Substitutions in a minibinder against BolA

The starting design was a helical minibinder of 75 residues, set against the cell division protein BolA from Gammaproteobacteria.

Target sequence: MIEEIKKLIEQEINTTELRVDGDGSHYQVIVVSDQFEGLRAVKKQQMVYAAVNEHIASGEIHALTIKAYTPAEWEKAKLFV

Starting design: GFKAEGYRKADEARRLLERLPHTPENNADRGLLQDIYDWFGEVNRQYEGNETAQRIQYDAIITITDELLARLRAR

A model of the two together, with the target as the first chain:
Amino acid sequence: MIEEIKKLIEQEINTTELRVDGDGSHYQVIVVSDQFEGLRAVKKQQMVYAAVNEHIASGEIHALTIKAYTPAEWEKAKLFV
Amino acid sequence: GFKAEGYRKADEARRLLERLPHTPENNADRGLLQDIYDWFGEVNRQYEGNETAQRIQYDAIITITDELLARLRAR
Repeated sequence: MIEEIKKLIEQEINTTELRVDGDGSHYQVIVVSDQFEGLRAVKKQQMVYAAVNEHIASGEIHALTIKAYTPAEWEKAKLFV
Repeated sequence: GFKAEGYRKADEARRLLERLPHTPENNADRGLLQDIYDWFGEVNRQYEGNETAQRIQYDAIITITDELLARLRAR
């Protein structure tokens, strides 16, 4: 499932950094993209959820936490990851 | 449940914003709040009859709403 989530996100979003971890039930995603420039927090989240929508709807993904950053935001955030 | 919690928190943010002046910062948060309401509606529609799927994105919306509330309460 981790590799499938990575694949789906990379198909829809040009990422400069993509981290997906999970235990088979709960998944965490860090996604960095310049496509997030100028977007409010909700829009960044929606873009990523849209990439995996079918797997959420089917019940294959039970929980998914997303942290979406521009590259500039990531440079600051990565110090605390 | 989680839907009532989400809407209750968004309504609180709306009430706080109603008392604030029209500054660029406050207007940006009004836009964010509109996005929050729109997102609730999209999740309800997209996953109709599938509360497990709805919960996944409601949890994200509630987190963003809580961050908004914290900013507004400090303002």

Every structure and binding effect described here was predicted by computation, and none was measured.

The binder met a mostly helical face of the target with its helices 2 and 3. On helix 2, D35 formed a salt bridge with target R40, L32 and D35 touched target V42, and W39 lay across target V42, Q45, Q46 and Y49. Binder E42 hydrogen-bonded to target Q46, binder Q46 and Y47 to target N53, and N50, in the binder's loop, to the backbone of target A57. Binder Y47 also rested against target N53, I56 and A57. On helix 3, A53 met target I56, binder I56 met target I56, I61 and H62, Q57 and A60 met target Y49, and I64 met target V42. This design was the first baseline, the running best on which each substitution was made.

1. Predicted affinity for the target after D to E at position 35: about unchanged. The longer glutamate kept the salt bridge to target R40 and the contact with V42, and added packing against target R40 and K43. Binder L32 also reached R40. Either acid seemed able to pair with the arginine, and the extra contacts brought no clear benefit. D35 stayed.

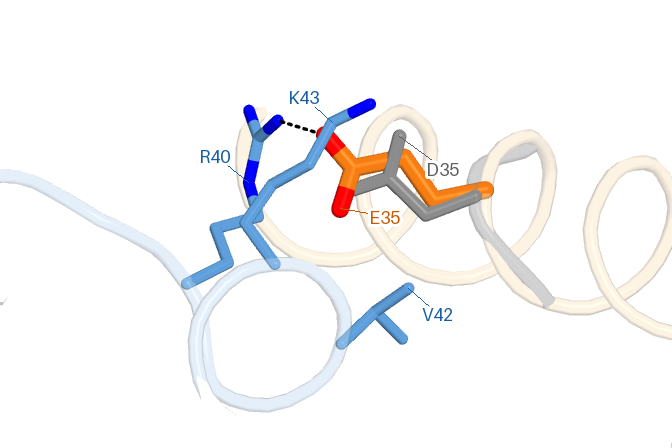
D to E at position 35, with the old side chain in gray, the new one in orange, and target R40, V42 and K43 in blue. Dashes in these pictures mark polar contacts in a single prediction; the text goes by what most predictions agree on, which may be fewer bonds.

2. In the model, T to Q at position 52 rendered the binder hardly more or less sticky toward the target. The threonine, on helix 3, had no steady target contact, and glutamine only grazed target G59 and H62, probably too lightly to matter. The baseline stood.

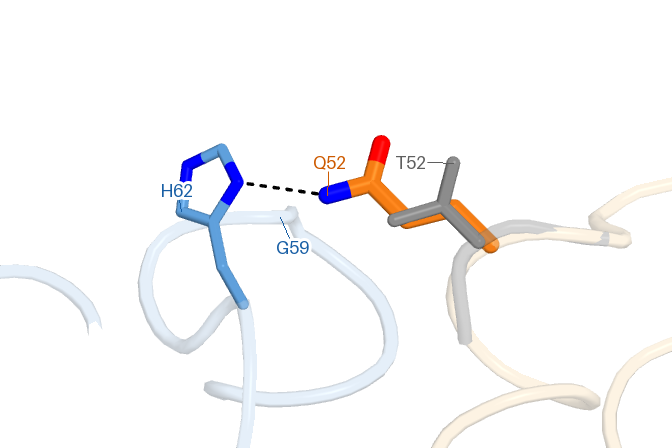
T to Q at position 52, with target G59 and H62.

3. Logged I to L at position 56. Computed affinity for the target: worsened. Leucine kept the isoleucine's contacts with target I56, I61 and H62 and added target Y49 and A63. The two side chains are equal in size but branch at different carbons, so the shape of the fit may have mattered more than its reach. The isoleucine stayed.

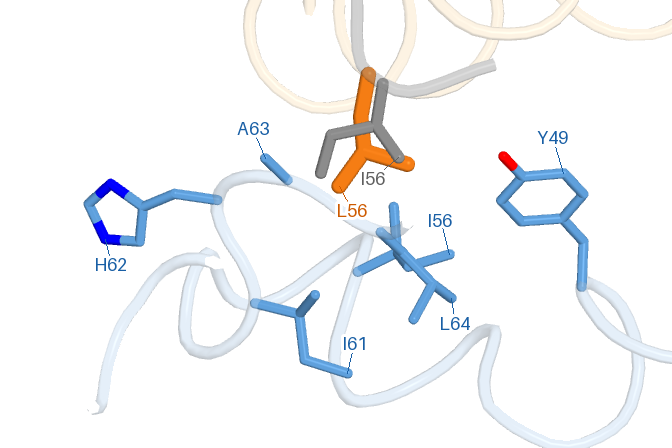
I to L at position 56, among target Y49, I56, I61, H62 and A63.

4. Within the binder, the change of I to Y at position 36 decreased its predicted affinity for the target. This helix 2 residue went from brushing target V42 to resting against it, and binder G31 gained a backbone hydrogen bond with target R40. Farther along, binder I56 lost target I61. The bulky ring may have shifted the binder, tightening one end of the interface at the other's expense. It was not kept.

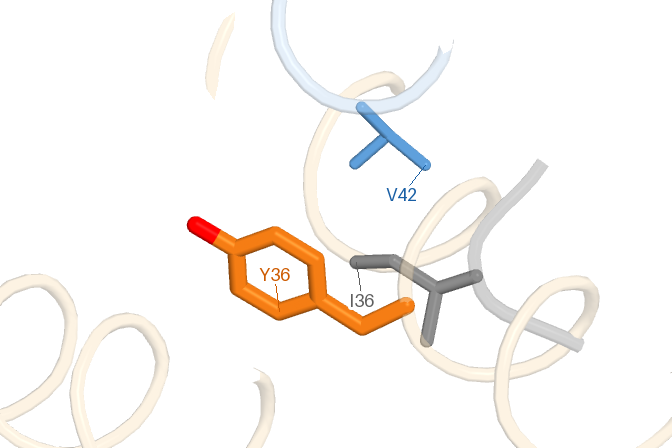
I to Y at position 36, beside target V42.

5. Modelled affinity for the target after D to V at position 35: greatly reduced. The aspartate had paired with target R40 and touched V42, whereas the valine design could not be placed reliably on the target. Since glutamate had been tolerated, loss of the negative charge was a likely cause. The baseline kept D35.

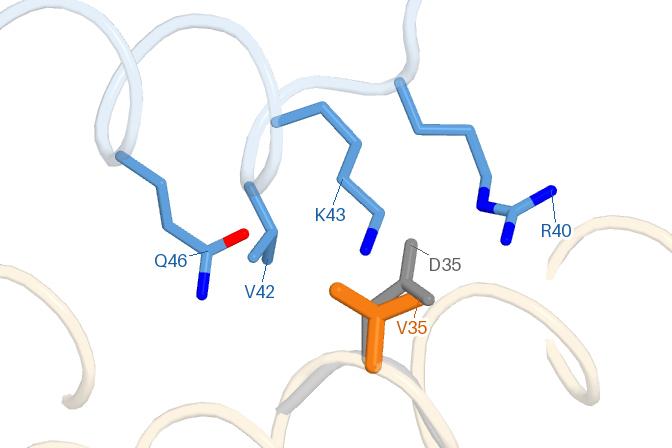
D to V at position 35, laid onto the baseline's pose, with target R40, V42, K43 and Q46.

6. Substituting I to K at position 56 was predicted to render the binder far less sticky toward the target. No dependable binding arrangement emerged. The isoleucine had sat against target I56, I61 and H62, and this largely nonpolar patch probably offered a charged amine little in return for the water it would have to shed. The substitution was dropped.

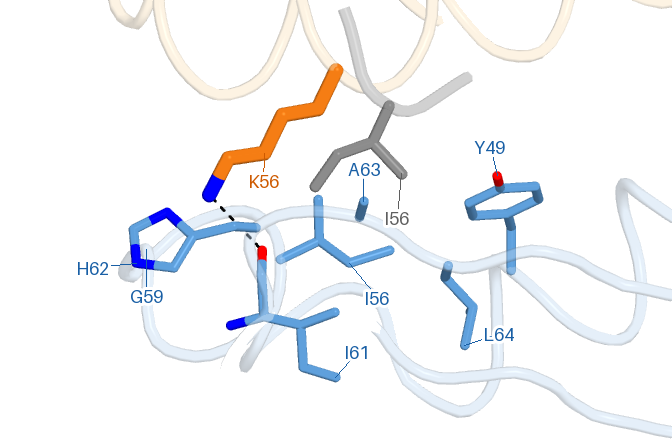
I to K at position 56, with target Y49, I56, I61 and H62.

7. Logged I to E at position 36. Expected affinity for the target: roughly maintained. Glutamate, like isoleucine, only skimmed target V42, while binder L32 gained a contact with target R40. The position seemed peripheral enough to accept a charge, although it had not suited the larger tyrosine. I36 stayed.

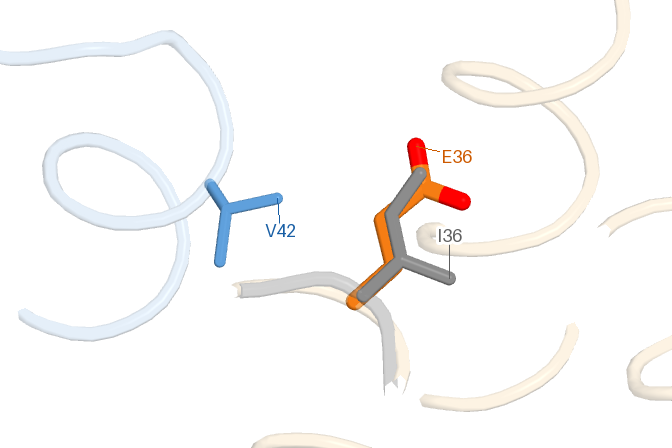
I to E at position 36, beside target V42.

8. Within the binder, the change of G to L at position 31 increased its computed affinity for the target. Both residues made only glancing contact with target R40, so the contacts did not explain the gain. Glycine is flexible and a poor helix former, and leucine may have steadied helix 2 a turn before D35. This design became the baseline.

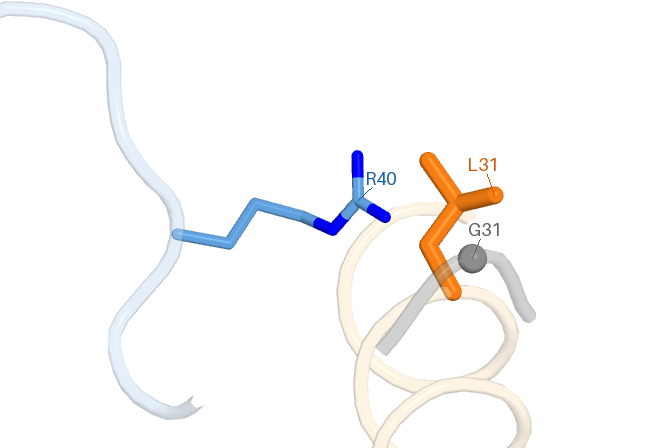
G to L at position 31, near target R40.

9. Predicted affinity for the target after T to Q at position 52, now alongside L31: essentially unchanged. Threonine again lacked a steady partner, and glutamine just brushed target H62. On both baselines, the longer polar side chain appeared to find little to hold. T52 stayed.

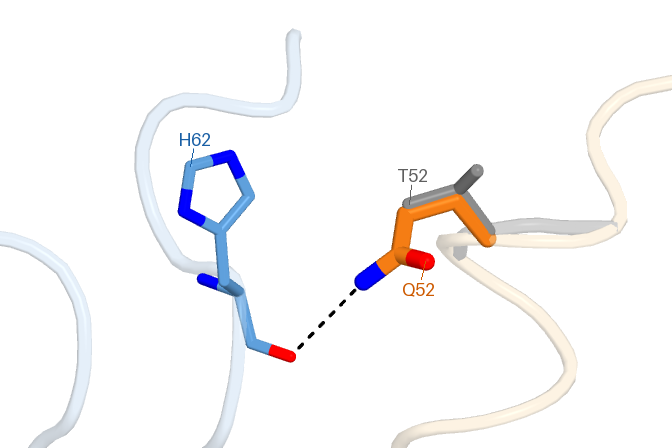
T to Q at position 52, with target H62.

10. In the model, I to F at position 64 rendered the binder stickier toward the target. In the baseline, this helix 3 isoleucine only grazed target Q45. Phenylalanine settled against target A41, V42 and Q45, and its broad ring probably covered helical surface that the shorter side chain had left open. The new baseline carried L31 and F64.

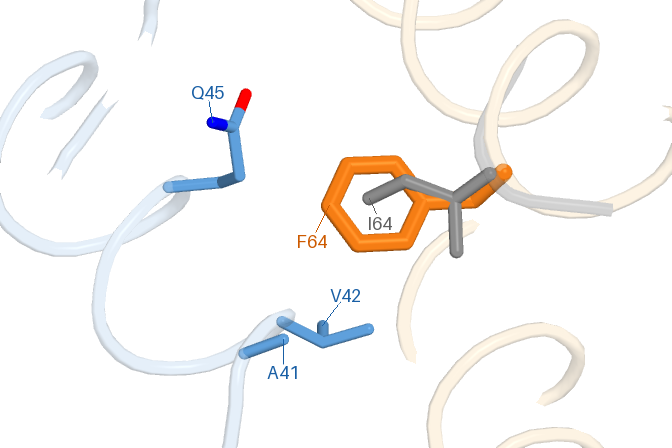
I to F at position 64, with target A41, V42 and Q45.

11. Logged W to K at position 39. Computed affinity for the target: sharply worsened. Tryptophan had spanned target V42, Q45, Q46 and Y49, over successive turns of one helix, and with lysine the binder's placement became uncertain. A thin, charged chain presumably could not replace that wide, flat ring at the centre of the interface. W39 was retained.

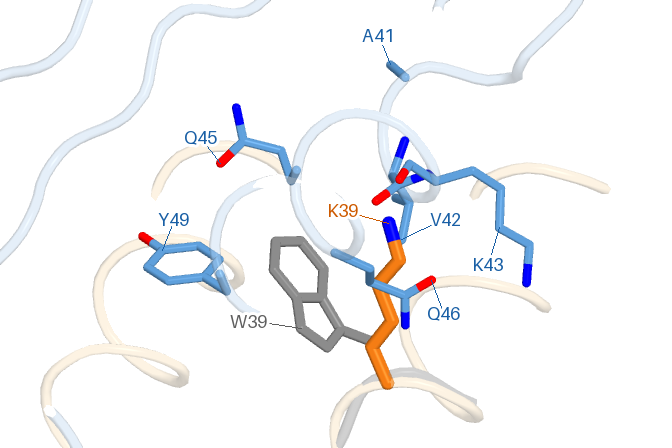
W to K at position 39, laid onto the baseline's pose, with target V42, Q45, Q46 and Y49.

12. Within the binder, the change of Q to L at position 57 greatly decreased its modelled affinity for the target. Leucine kept the glutamine's contact with target Y49 and added target I56, while binder I56 lost target I61. A side chain that branches closer to the backbone may have fitted awkwardly here, though the contacts alone did not account for so large a drop. Q57 stayed.

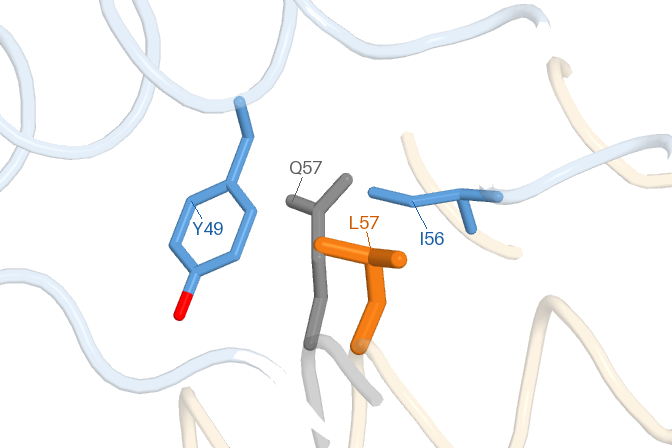
Q to L at position 57, with target Y49 and I56.

13. Expected affinity for the target after A to F at position 53: greatly reduced. Alanine had touched only target I56. Phenylalanine also reached target N53 and A57, and binder Q57 gained a hydrogen bond to N53. However, binder Q46 lost its own bond to N53, and binder Y47 came away from target I56 and A57. The ring appeared to make its contacts by displacing those of helix 2, and it was discarded.

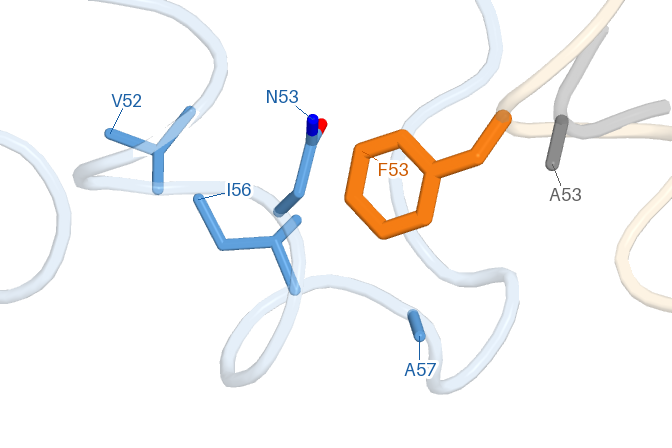
A to F at position 53, with target V52, N53, I56 and A57.

14. Substituting I to R at position 56 was predicted to render the binder much less sticky toward the target. In place of the isoleucine's fit against target I56, I61 and H62, there was no trustworthy arrangement to inspect. The result echoed lysine and suggested that this patch disfavored a long, positively charged side chain. The baseline stood.

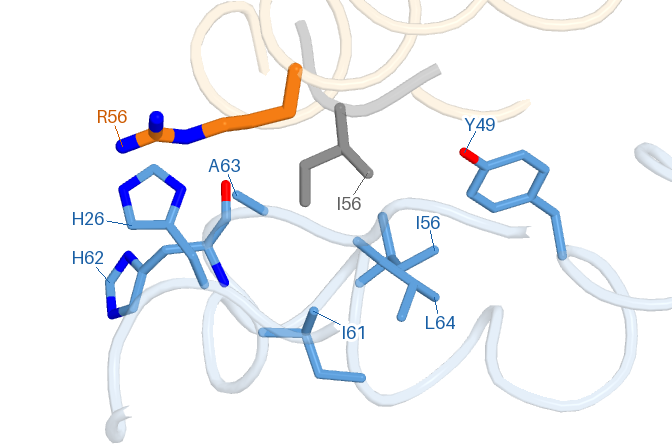
I to R at position 56, laid onto the baseline's pose, with target Y49, I56, I61 and H62.

15. Logged F to V at position 64. Predicted affinity for the target: much worsened. Valine gave up the ring's packing against target A41, V42 and Q45, leaving a faint touch on V42, and binder I56 lost target I61. Phenylalanine had now outperformed two smaller nonpolar residues, which suggested that the site needed reach and breadth as well as hydrophobicity. F64 stayed.

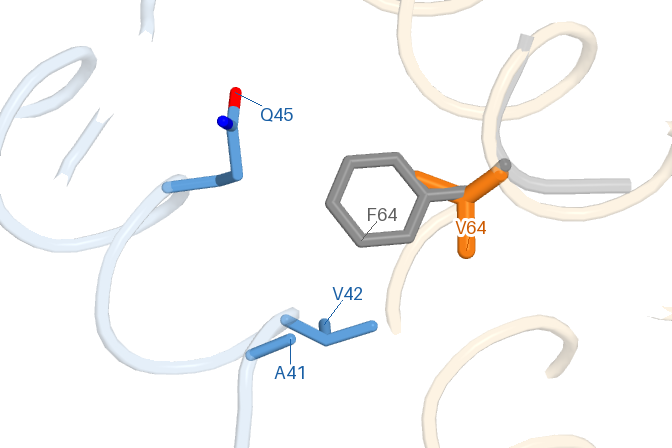
F to V at position 64, with target A41, V42 and Q45.

16. Within the binder, the change of Q to M at position 57 did not appreciably alter its computed affinity for the target. Like leucine, methionine kept target Y49, added target I56 and cost binder I56 its contact with target I61. This time, binder E67 also gained a salt bridge with target K67. That bridge, or methionine's flexible, unbranched chain, may have accounted for the difference from leucine. Q57 was kept.

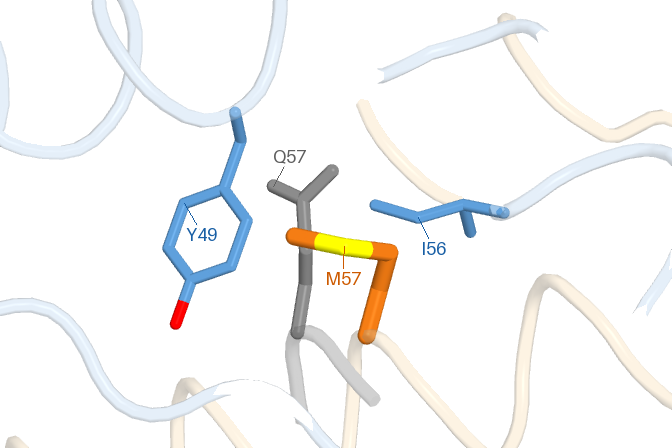
Q to M at position 57, with target Y49 and I56.

17. Modelled affinity for the target after A to Q at position 53: steeply reduced. Glutamine kept the contact with target I56 and hydrogen-bonded to target N53. As with phenylalanine, though, binder Q46 lost its bond to N53, and binder Y47 lost target I56 and A57. The same losses from a polar and an aromatic residue pointed to size as the problem. A53 stayed.

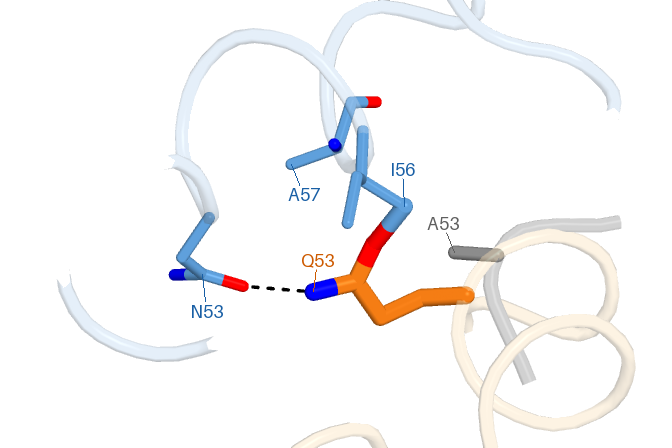
A to Q at position 53, with target N53, I56 and A57.

18. In the model, F to M at position 40 rendered the binder stickier toward the target. Neither residue at this helix 2 position had a steady target contact, so the interface offered no direct explanation. Methionine may have eased the binder's own packing next to W39. The substitution joined the baseline.

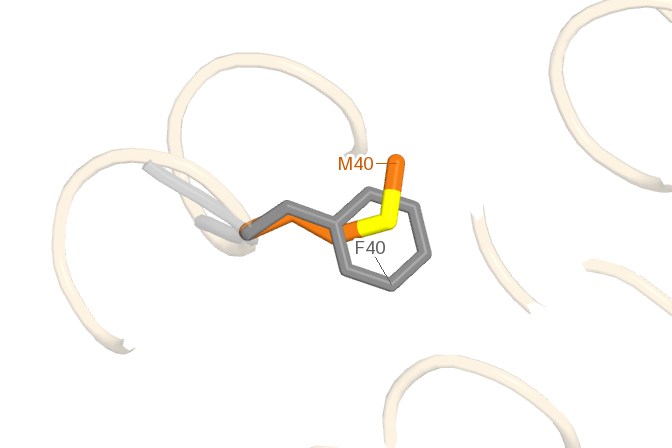
F to M at position 40, with no target residue close enough to be drawn.

Design 18 was the best overall, combining G to L at position 31, F to M at position 40 and I to F at position 64. Its predicted binding was far better than that of the starting design, and its interface was modelled with confidence.

Final design: GFKAEGYRKADEARRLLERLPHTPENNADRLLLQDIYDWMGEVNRQYEGNETAQRIQYDAIITFTDELLARLRAR

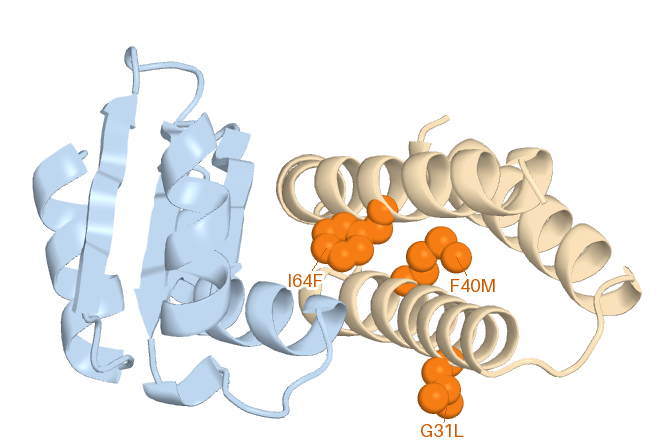
The whole final complex, with the target in pale blue, the binder in pale orange, and the side chains that differ from the start as orange spheres.

For this target, the predictions favored broad aromatic side chains at binder positions 39 and 64, both against the target helix that holds V42 and Q45. They also favored an acid at position 35 opposite target R40, and isoleucine at position 56 against target I56, I61 and H62. Position 53 did best as a small alanine, apparently leaving room for binder Q46 and Y47, and position 57 accepted glutamine or methionine against target Y49. The hydrogen bonds from binder E42, Q46, Y47 and N50 were present in both the starting and final designs, but those residues were never varied. Leucine at 31 and methionine at 40 were favored with little or no target contact, possibly through the binder's own fold.

The predictions disfavored valine at 35 or 64, tyrosine at 36, lysine at 39, larger residues at 53, positive charge at 56, and leucine at 56 or 57. Several of these substitutions added contacts while disturbing others, so a new contact had to be weighed against what it cost the rest of the interface.